# Side-chain swaps in a minibinder against riboflavin synthase

The target is riboflavin synthase from Actinobacillus pleuropneumoniae.

Target sequence: MFTGIIEEVGKIAQIHKQGEFAVVTINATKVLQDVHLGDTIAVNGVCLTVTSFSSNQFTADVMSETLKRTSLGELKSNSPVNLERAMAANGRFGGHIVSGHIDGTGEIAEITPAHNSTWYRIKTSPKLMRYIIEKGSITIDGISLTVVDTDDESFRVSIIPHTIKETNLGSKKIGSIVNLENDIVGKYIEQFLLKKPADEPKSNLSLDFLKQAGF

Starting binder sequence: NHHERRRLAAIRAYREGIQMANDAISMFQVMLQVARRLKGRIEREIAANDTEHDQRRLAQAEEMMARYRRYIRLFRELRRMARRALRRAEAAQ

Predicted complex (target, then binder):
């Protein structure tokens, strides 16, 4: 289970494609302090299984489909990557397991300096936008962030300088592709609303109540 | 009977809503426990070597815990509303 709180920024040492998968070698230190073979580490929000490690490197296998569906396919030697170790989760989530599975990708459309922050606009598909709401949570390349606002095809986040310095966001430019993972709470809210009987007023659940809960 | 069919459909819908709220509450309770364990790990790391990065990670973990507590409160309220509606529908034979 991953929280979206980045522990360190690693670097791609090598990507070696082998047909149906690639072997990715990543330079890291902090996330390796207690690592064992078969542990999982999120790399830009993608859950990868450690196949080998040393004091300053680890390897993981990445399926070709994962490279195609995520921003991992654009990584090169020396690309910075956000790293987070998995936390154990004991229990079942109504048949759901929260993992580092990416819901899709987005593109950085705007970067606007502001006082004490930097605004990033991320453009993505209508499918993902359905669950991206003002004051909600979104994970961008493994970084959990708060949505400031949205339109039909994009959303904005406001990033403090520390986050830019301590994540891979400082290396990103307009046109960069990022991994997106929606907060699952939006899917539960939608499912609950769809289960309301037709004779119940939809106004039973006020917009103000949803906004106070971070929707 | 048209009214009885709608009443029984509403009862089924309310029960499904209650179950979905239960599932959401359980999931966010586990996520809250994970965030609390992460906070404990960060606190031990700070005790060993205090850095600004880890102090901000600690604040992020605390904010995450607060968010999951809000989500649990939300779904408890939604469940309470569905339970009241279910009781009304069951009483209206």
């Amino acid at each position: 289970m991953f929280t979206g709180i980045i522990e360190e920024v690693g670097k791609i040492a090598q990507i070696h494609k082998q047909g149906e998968f690639a072997v990715v070698t990543i330079n890291a230190t902090k996330v390796l302090q207690d690592v064992h073979l078969g542990d999982t580490i999120a790399v830009n929000g993608v859950c990868l299984t450690v196949t080998s490690f040393s004091s300053n490197q680890f390897t993981a296998d990445v399926m070709s489909e994962t490279l195609k569906r995520t921003s991992l396919g654009e990584l090169k030697s020396n690309s910075p990557v956000n790293l987070e170790r998995a936390m154990a989760a004991n229990g079942r989530f109504g048949g759901h397991i929260v993992s580092g599975h990416i819901d899709g990708t987005g593109e950085i459309a705007e970067i606007t300096p502001a006082h004490n922050s930097t605004w990033y606009r991320i453009k993505t598909s209508p499918k993902l936008m359905r669950y991206i709401i003002e004051k909600g949570s979104i994970t961008i390349d493994g970084i959990s962030l708060t949505v400031v606002d949205t339109d039909d095809e994009s959303f904005r986040v406001s990033i403090i300088p520390h986050t830019i310095k301590e994540t891979n966001l400082g290396s990103k430019k307009i046109g960069s592709i990022v991994n997106l993972e929606n907060d699952i709470v939006g899917k539960y809210i939608e499912q609950f609303l769809l289960k309301k009987p037709a004779d119940e007023p939809k106004s039973n659940l006020s917009l103000d109540f949803l906004k106070q809960a971070g929707f | 009977n048209h009214h009885e069919r709608r009443r029984l459909a509403a009862i089924r819908a309310y029960r499904e809503g209650i179950q979905m709220a239960n599932d959401a509450i359980s999931m966010f309770q586990v996520m809250l426990q994970v965030a609390r364990r992460l906070k404990g790990r960060i606190e031990r790391e700070i005790a060993a070597n205090d850095t600004e990065h880890d102090q901000r990670r600690l604040a992020q973990a605390e904010e995450m815990m607060a968010r999951y507590r809000r989500y649990i409160r939300l779904f408890r309220e939604l469940r309470r509303m569905a339970r009241r509606a279910l009781r009304r529908a069951e009483a209206a034979q």

All structures and binding effects here are computed predictions, not experimental measurements.

## 1. Leu74Phe

Leu74, on the binder's second helix, rests against target Ile189, Phe209, Ala213 and Phe215. Taken alone, the Leu74Phe mutant is predicted to bind less tightly than the parent sequence, the best design so far.

The ring keeps those partners and adds target Leu210, but binder Tyr14 loses its hydrogen bond to target Glu200. The extra bulk may shift the binder at the expense of other contacts. Leucine stays.

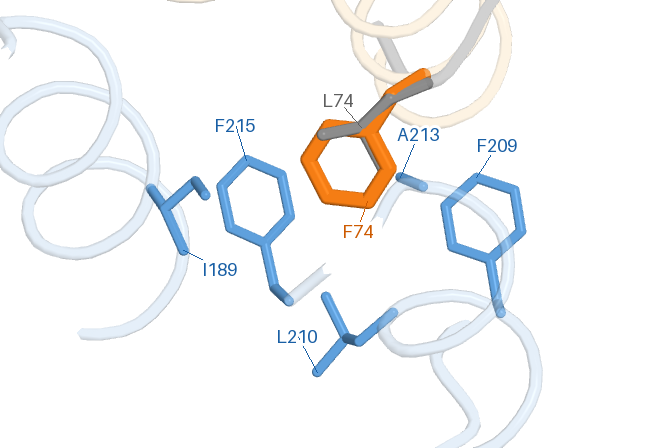
Leu74Phe, with the old side chain in gray, the new one in orange, and target Ile189, Phe209, Leu210, Ala213 and Phe215 in blue. Here and below, any dashes link polar atoms that lie close in one sampled model; some don't hold up in repeat predictions, and the text doesn't count them.

## 2. Ala10Val, Tyr71Phe and Phe75Trp

On the first helix, Ala10 touches target Pro197. On the second, Tyr71 hydrogen-bonds to target Asp183, and Phe75 lies against target Val185, Tyr188 and Ile189. Predicted binding strength for this mutant seems lower than for the parent sequence.

Val10 keeps the same partner, Phe71 lacks the hydroxyl needed for the hydrogen bond, and Trp75 trades target Val185 for Phe192. The missing bond or the larger ring could be responsible, but their effects cannot be separated. None is kept.

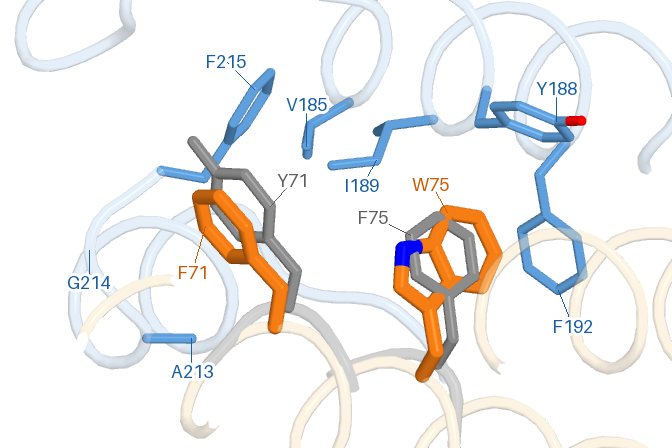
Tyr71Phe and Phe75Trp beside target Val185, Tyr188, Ile189, Phe192 and Phe215.

## 3. Gly17Gln

Gly17, in the first helix, only grazes target Phe192 and Lys195. Carrying Gly17Gln, the binder forms a modelled interaction far stronger than that of the parent sequence.

Glutamine lies against both residues and hydrogen-bonds to the backbone of target Phe192. It probably fills space that glycine leaves empty, and it may also steady the helix, since glycine is a poor helix former. This mutant becomes the parent sequence.

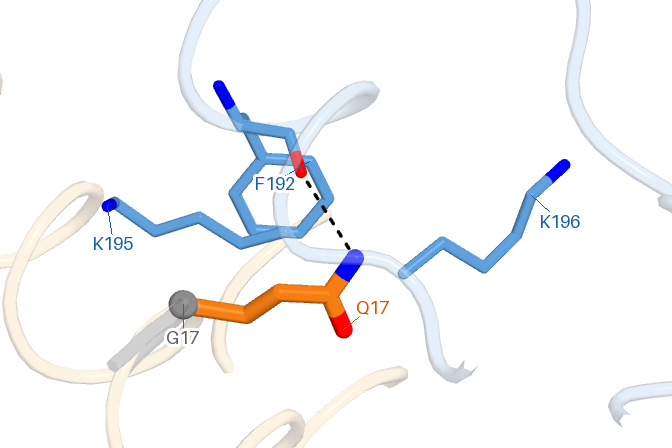
Gly17Gln with target Phe192, Lys195 and Lys196.

## 4. Arg37Met

Arg37, on the first helix, hydrogen-bonds to the backbone of Ala88 in a target loop. If Arg37Met goes ahead, the parent sequence is expected to be roughly matched as a binder.

Methionine gives up that bond and leans on target Met87, so a nonpolar contact may offset the polar one lost. Arginine stays.

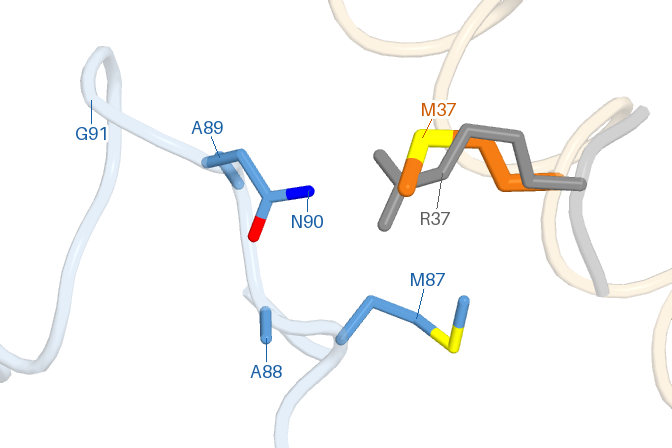
Arg37Met along the target loop from Met87 to Gly91.

## 5. Arg56His, Met64Lys and Glu77Arg

All three sit on the second helix. Arg56 touches target Ile160 and His162, Met64 touches target Thr3 and Ile5, and Glu77 has no lasting partner. Taken together, the swaps give a mutant predicted to bind about as tightly as the parent sequence.

His56 hydrogen-bonds to target His162, Lys64 bonds to target Ser144 and the Thr3 backbone, and Arg77 meets target Phe209. Salt bridges to target Asp199 and Glu7 disappear elsewhere, perhaps cancelling any gain. The set is not adopted.

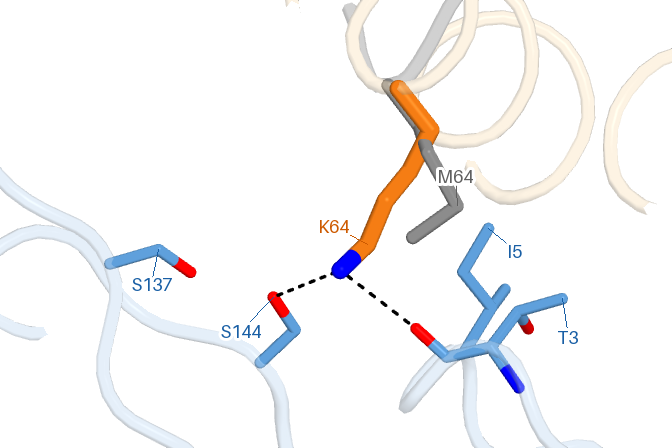
Met64Lys with target Thr3, Ile5, Ser137 and Ser144.

## 6. Met20Val, Val30Phe and Leu38Ala

Along the first helix, Met20 covers target Tyr188, Gln191 and Phe192, Val30 skims target Met1 and Ala89, and Leu38 nestles among target Thr3, Ile5 and Met87. Computed binding strength seems slightly lower than for the parent sequence.

Phe30 reaches target Met1 and Phe93, but Val20 loses target Tyr188 and Ala38 retains only target Met87. Trimming the leucine may leave a gap, though no mutant tests this alone. The parent sequence stands.

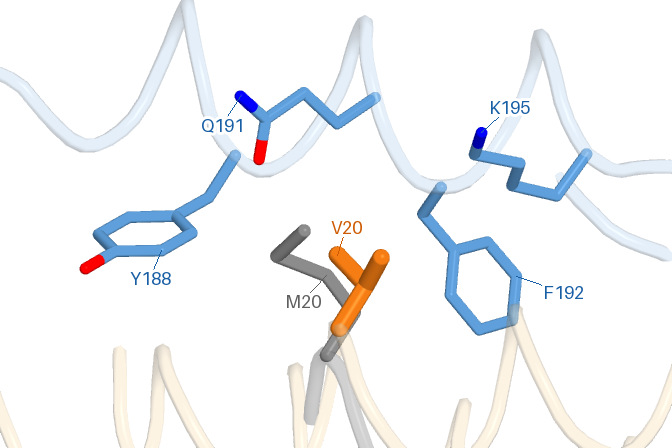
Met20Val with target Tyr188, Gln191, Phe192 and Lys195.

## 7. Arg56Leu

Arg56, early in the second helix, lies against target Ile160 and His162. Carrying Arg56Leu, the binder forms a predicted interaction that about matches that of the parent sequence.

Leucine keeps only the contact with target His162, suggesting that arginine's charge and reach matter little here. The swap is set aside.

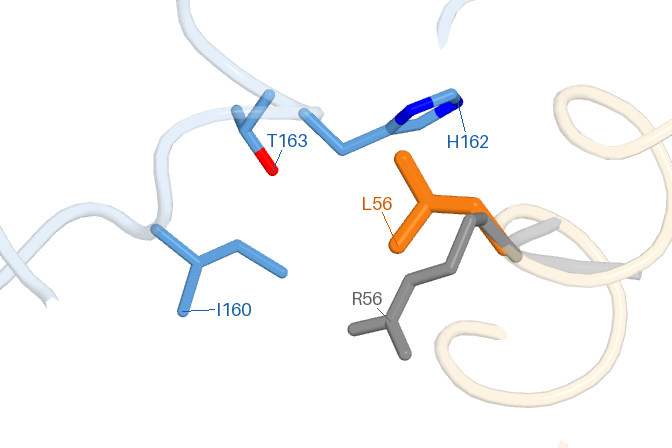
Arg56Leu near target Ile160, His162 and Thr163.

## 8. Val30Met

Binder Val30 makes only glancing contact with target Met1 and Ala89. If Val30Met goes ahead, the mutant is expected to perform much like the parent sequence.

The longer side chain settles against target Met1 and Phe93, while binder Met31 exchanges target Met1 for His96 and Ile97. Packing seems to be redistributed without a net benefit, and valine stays.

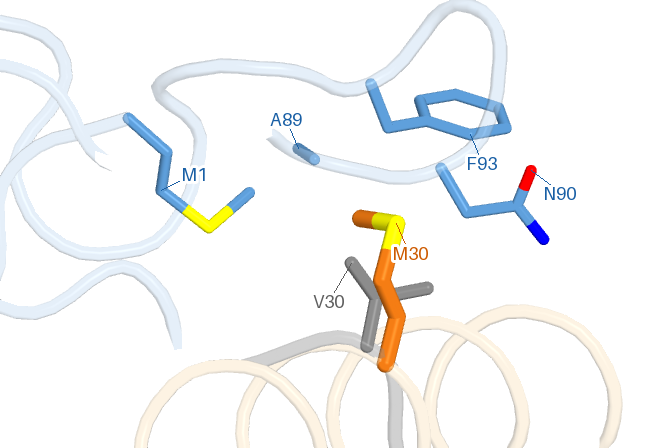
Val30Met with target Met1, Ala89, Asn90 and Phe93.

## 9. Met27Glu

Met27, midway along the first helix, rests on target Tyr188. Taken alone, the Met27Glu mutant may well bind slightly more tightly than the parent sequence, according to the prediction.

Glutamate touches target Ile184 and Tyr188 and hydrogen-bonds to the tyrosine. Its short carbon stem probably preserves packing while its carboxylate suits the hydroxyl, for a small advantage. This mutant becomes the parent sequence.

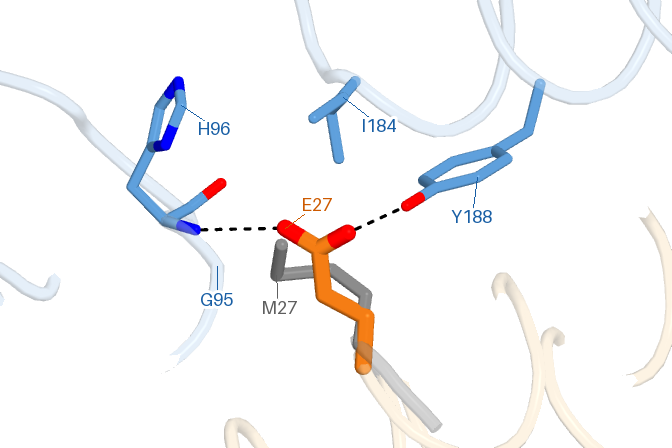
Met27Glu with target Gly95, His96, Ile184 and Tyr188.

## 10. Arg56His

Binder Arg56, still against target Ile160 and His162, now changes to histidine without accompanying swaps. Modelled binding strength seems level with the parent sequence.

The ring touches target His162 without the hydrogen bond seen in mutant 5. As with leucine, the position appears tolerant of different chemistry. Arginine remains.

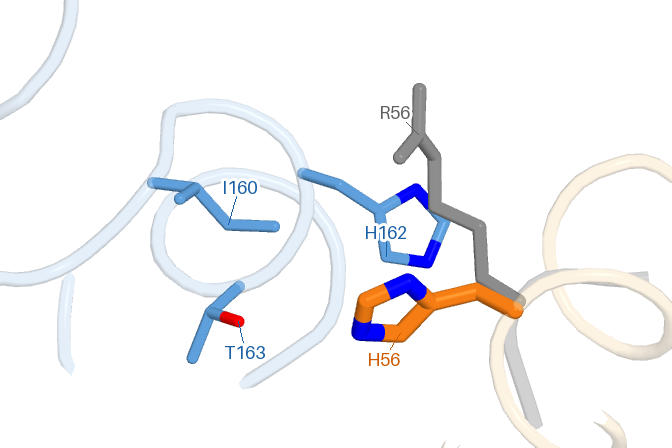
Arg56His near target Ile160, His162 and Thr163.

## 11. Glu77Arg

Glu77, on the second helix, has no consistent contact with the target. Carrying Glu77Arg, the binder forms a computed interaction about equal to that of the parent sequence.

Arginine merely brushes target Ala213 and Gly214, probably too peripheral a placement for the charge reversal to matter. The swap is not kept.

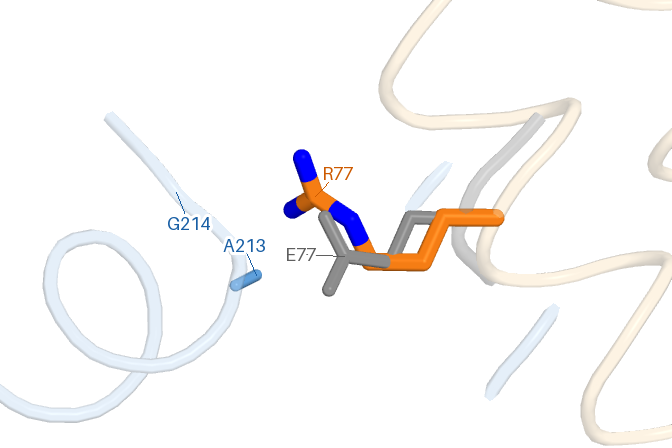
Glu77Arg beside target Ala213 and Gly214.

## 12. Ala24Phe

Ala24, on the first helix, sits against Tyr188 in a target helix. If Ala24Phe goes ahead, the parent sequence is predicted to be more or less matched.

Phenylalanine adds target Gln191, but binder Met20 loses its contact with target Tyr188. The ring may simply take over surface that its neighbour already covers. Alanine stays.

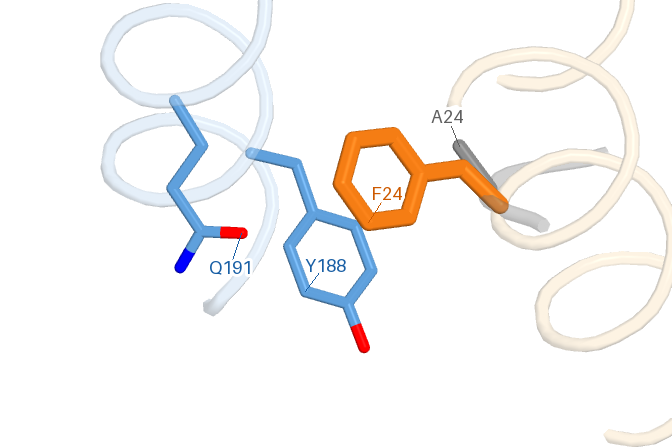
Ala24Phe with target Tyr188 and Gln191.

## 13. Met64Thr

Binder Met64 lies across Thr3 and Ile5 near the target's N-terminus. Taken alone, the Met64Thr mutant is expected to bind about as tightly as the parent sequence.

Threonine scarcely reaches target Ile5. Either methionine's packing contributes little, or changes elsewhere compensate, such as a new salt bridge from binder Arg41 to target Asp34. The parent sequence is unchanged.

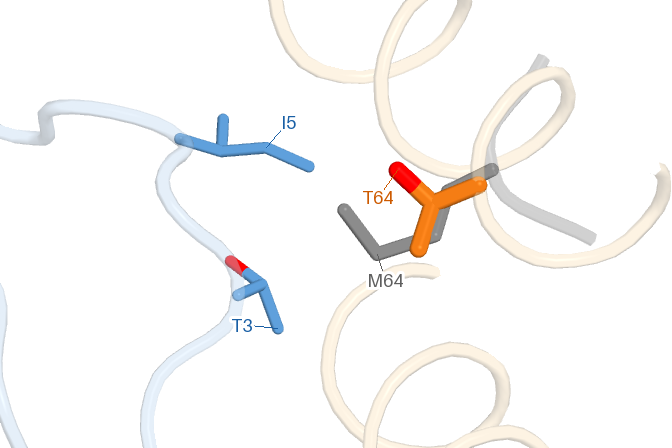
Met64Thr with target Thr3 and Ile5.

## 14. Met20Val, Ser26Ala and Met64Lys

On the first helix, Met20 touches target Tyr188, Gln191 and Phe192, while Ser26 has no regular partner. On the second, Met64 touches target Thr3 and Ile5. Predicted binding strength seems higher than for the parent sequence.

Val20 keeps target Gln191 and Phe192, Ala26 stays clear of the target, and Lys64 hydrogen-bonds to target Ser144 and the Thr3 backbone. Lysine's long reach may suit these polar groups, and alanine may stabilize the helix. However, Met64Lys and Met20Val also occur in mutants 5 and 6, respectively, without overall gain, so no single swap can take the credit. All three enter the parent sequence.

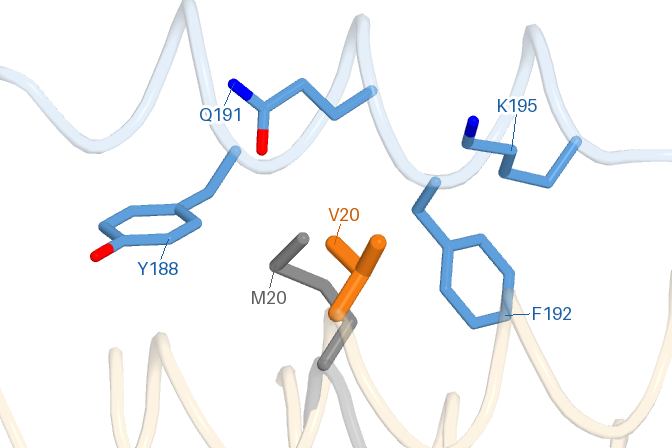
Met20Val beside target Tyr188, Gln191, Phe192 and Lys195.

## 15. Glu16Arg, Glu27Leu and Asp54Glu

On the first helix, Glu16 forms a salt bridge with target Lys195, and Glu27 hydrogen-bonds to target Tyr188. On the second, Asp54 pairs with target Lys30. Carrying these swaps, the binder forms a modelled interaction that roughly matches that of the parent sequence.

Arg16 loses the salt bridge, Leu27 touches the tyrosine without bonding, and Glu54 preserves the charge pair. Binder Ala13 and Tyr14 switch from target Pro197 to Phe209. The contacts do not clearly explain why the polar losses cost so little. The swaps are not adopted.

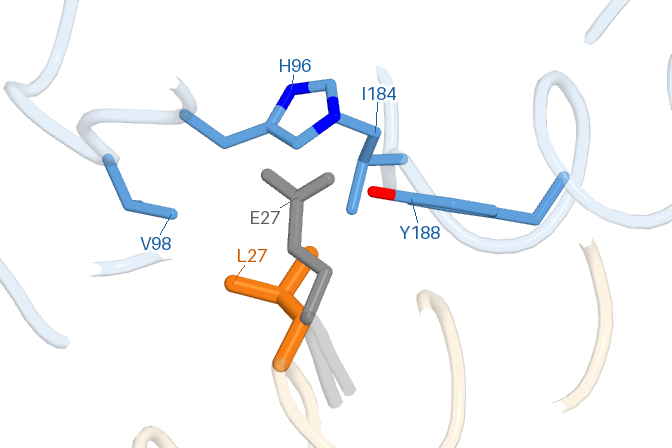
Glu27Leu with target His96, Val98, Ile184 and Tyr188.

## What the target wants from a binder

The best design is mutant 14, which carries Gly17Gln, Met20Val, Ser26Ala, Met27Glu and Met64Lys. It is predicted to bind far more strongly than the start, with a confidently modelled interface.

Final binder sequence: NHHERRRLAAIRAYREQIQVANDAIAEFQVMLQVARRLKGRIEREIAANDTEHDQRRLAQAEEKMARYRRYIRLFRELRRMARRALRRAEAAQ

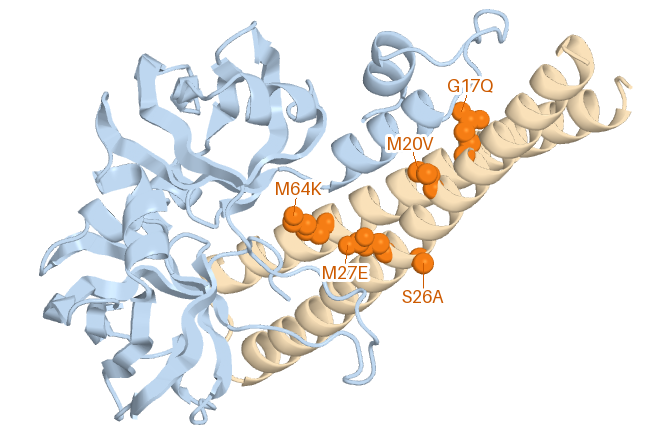
The final complex, with the target in pale blue, the binder in pale orange, and side chains that differ from the start as orange spheres.

The predictions favor a binder that covers the target helix from Ile184 to Lys195, largely with hydrophobic side chains such as binder Phe28, Leu74, Phe75 and Leu78. The clearest preference is for glutamine over glycine at binder position 17, where it both packs and bonds to the target backbone. Glutamate at position 27 has a slight edge over methionine beside target Tyr188, though leucine is tolerated in combination.

Farther along, binder Val34 and Leu38 supply nonpolar contact with the target's N-terminus and Met87, while binder Glu45, Asp54 and Arg57 form salt bridges. Binder Val20, Ala26 and Lys64 are favored as a set. The single swaps tried at binder positions 24, 30, 37, 56 and 77 make little predicted difference, even when they add contacts.

The predictions argue against phenylalanine at binder position 74. Less certainly, because these swaps come only in groups, they discourage removing the hydroxyl of binder Tyr71, enlarging Phe75 or shortening Leu38.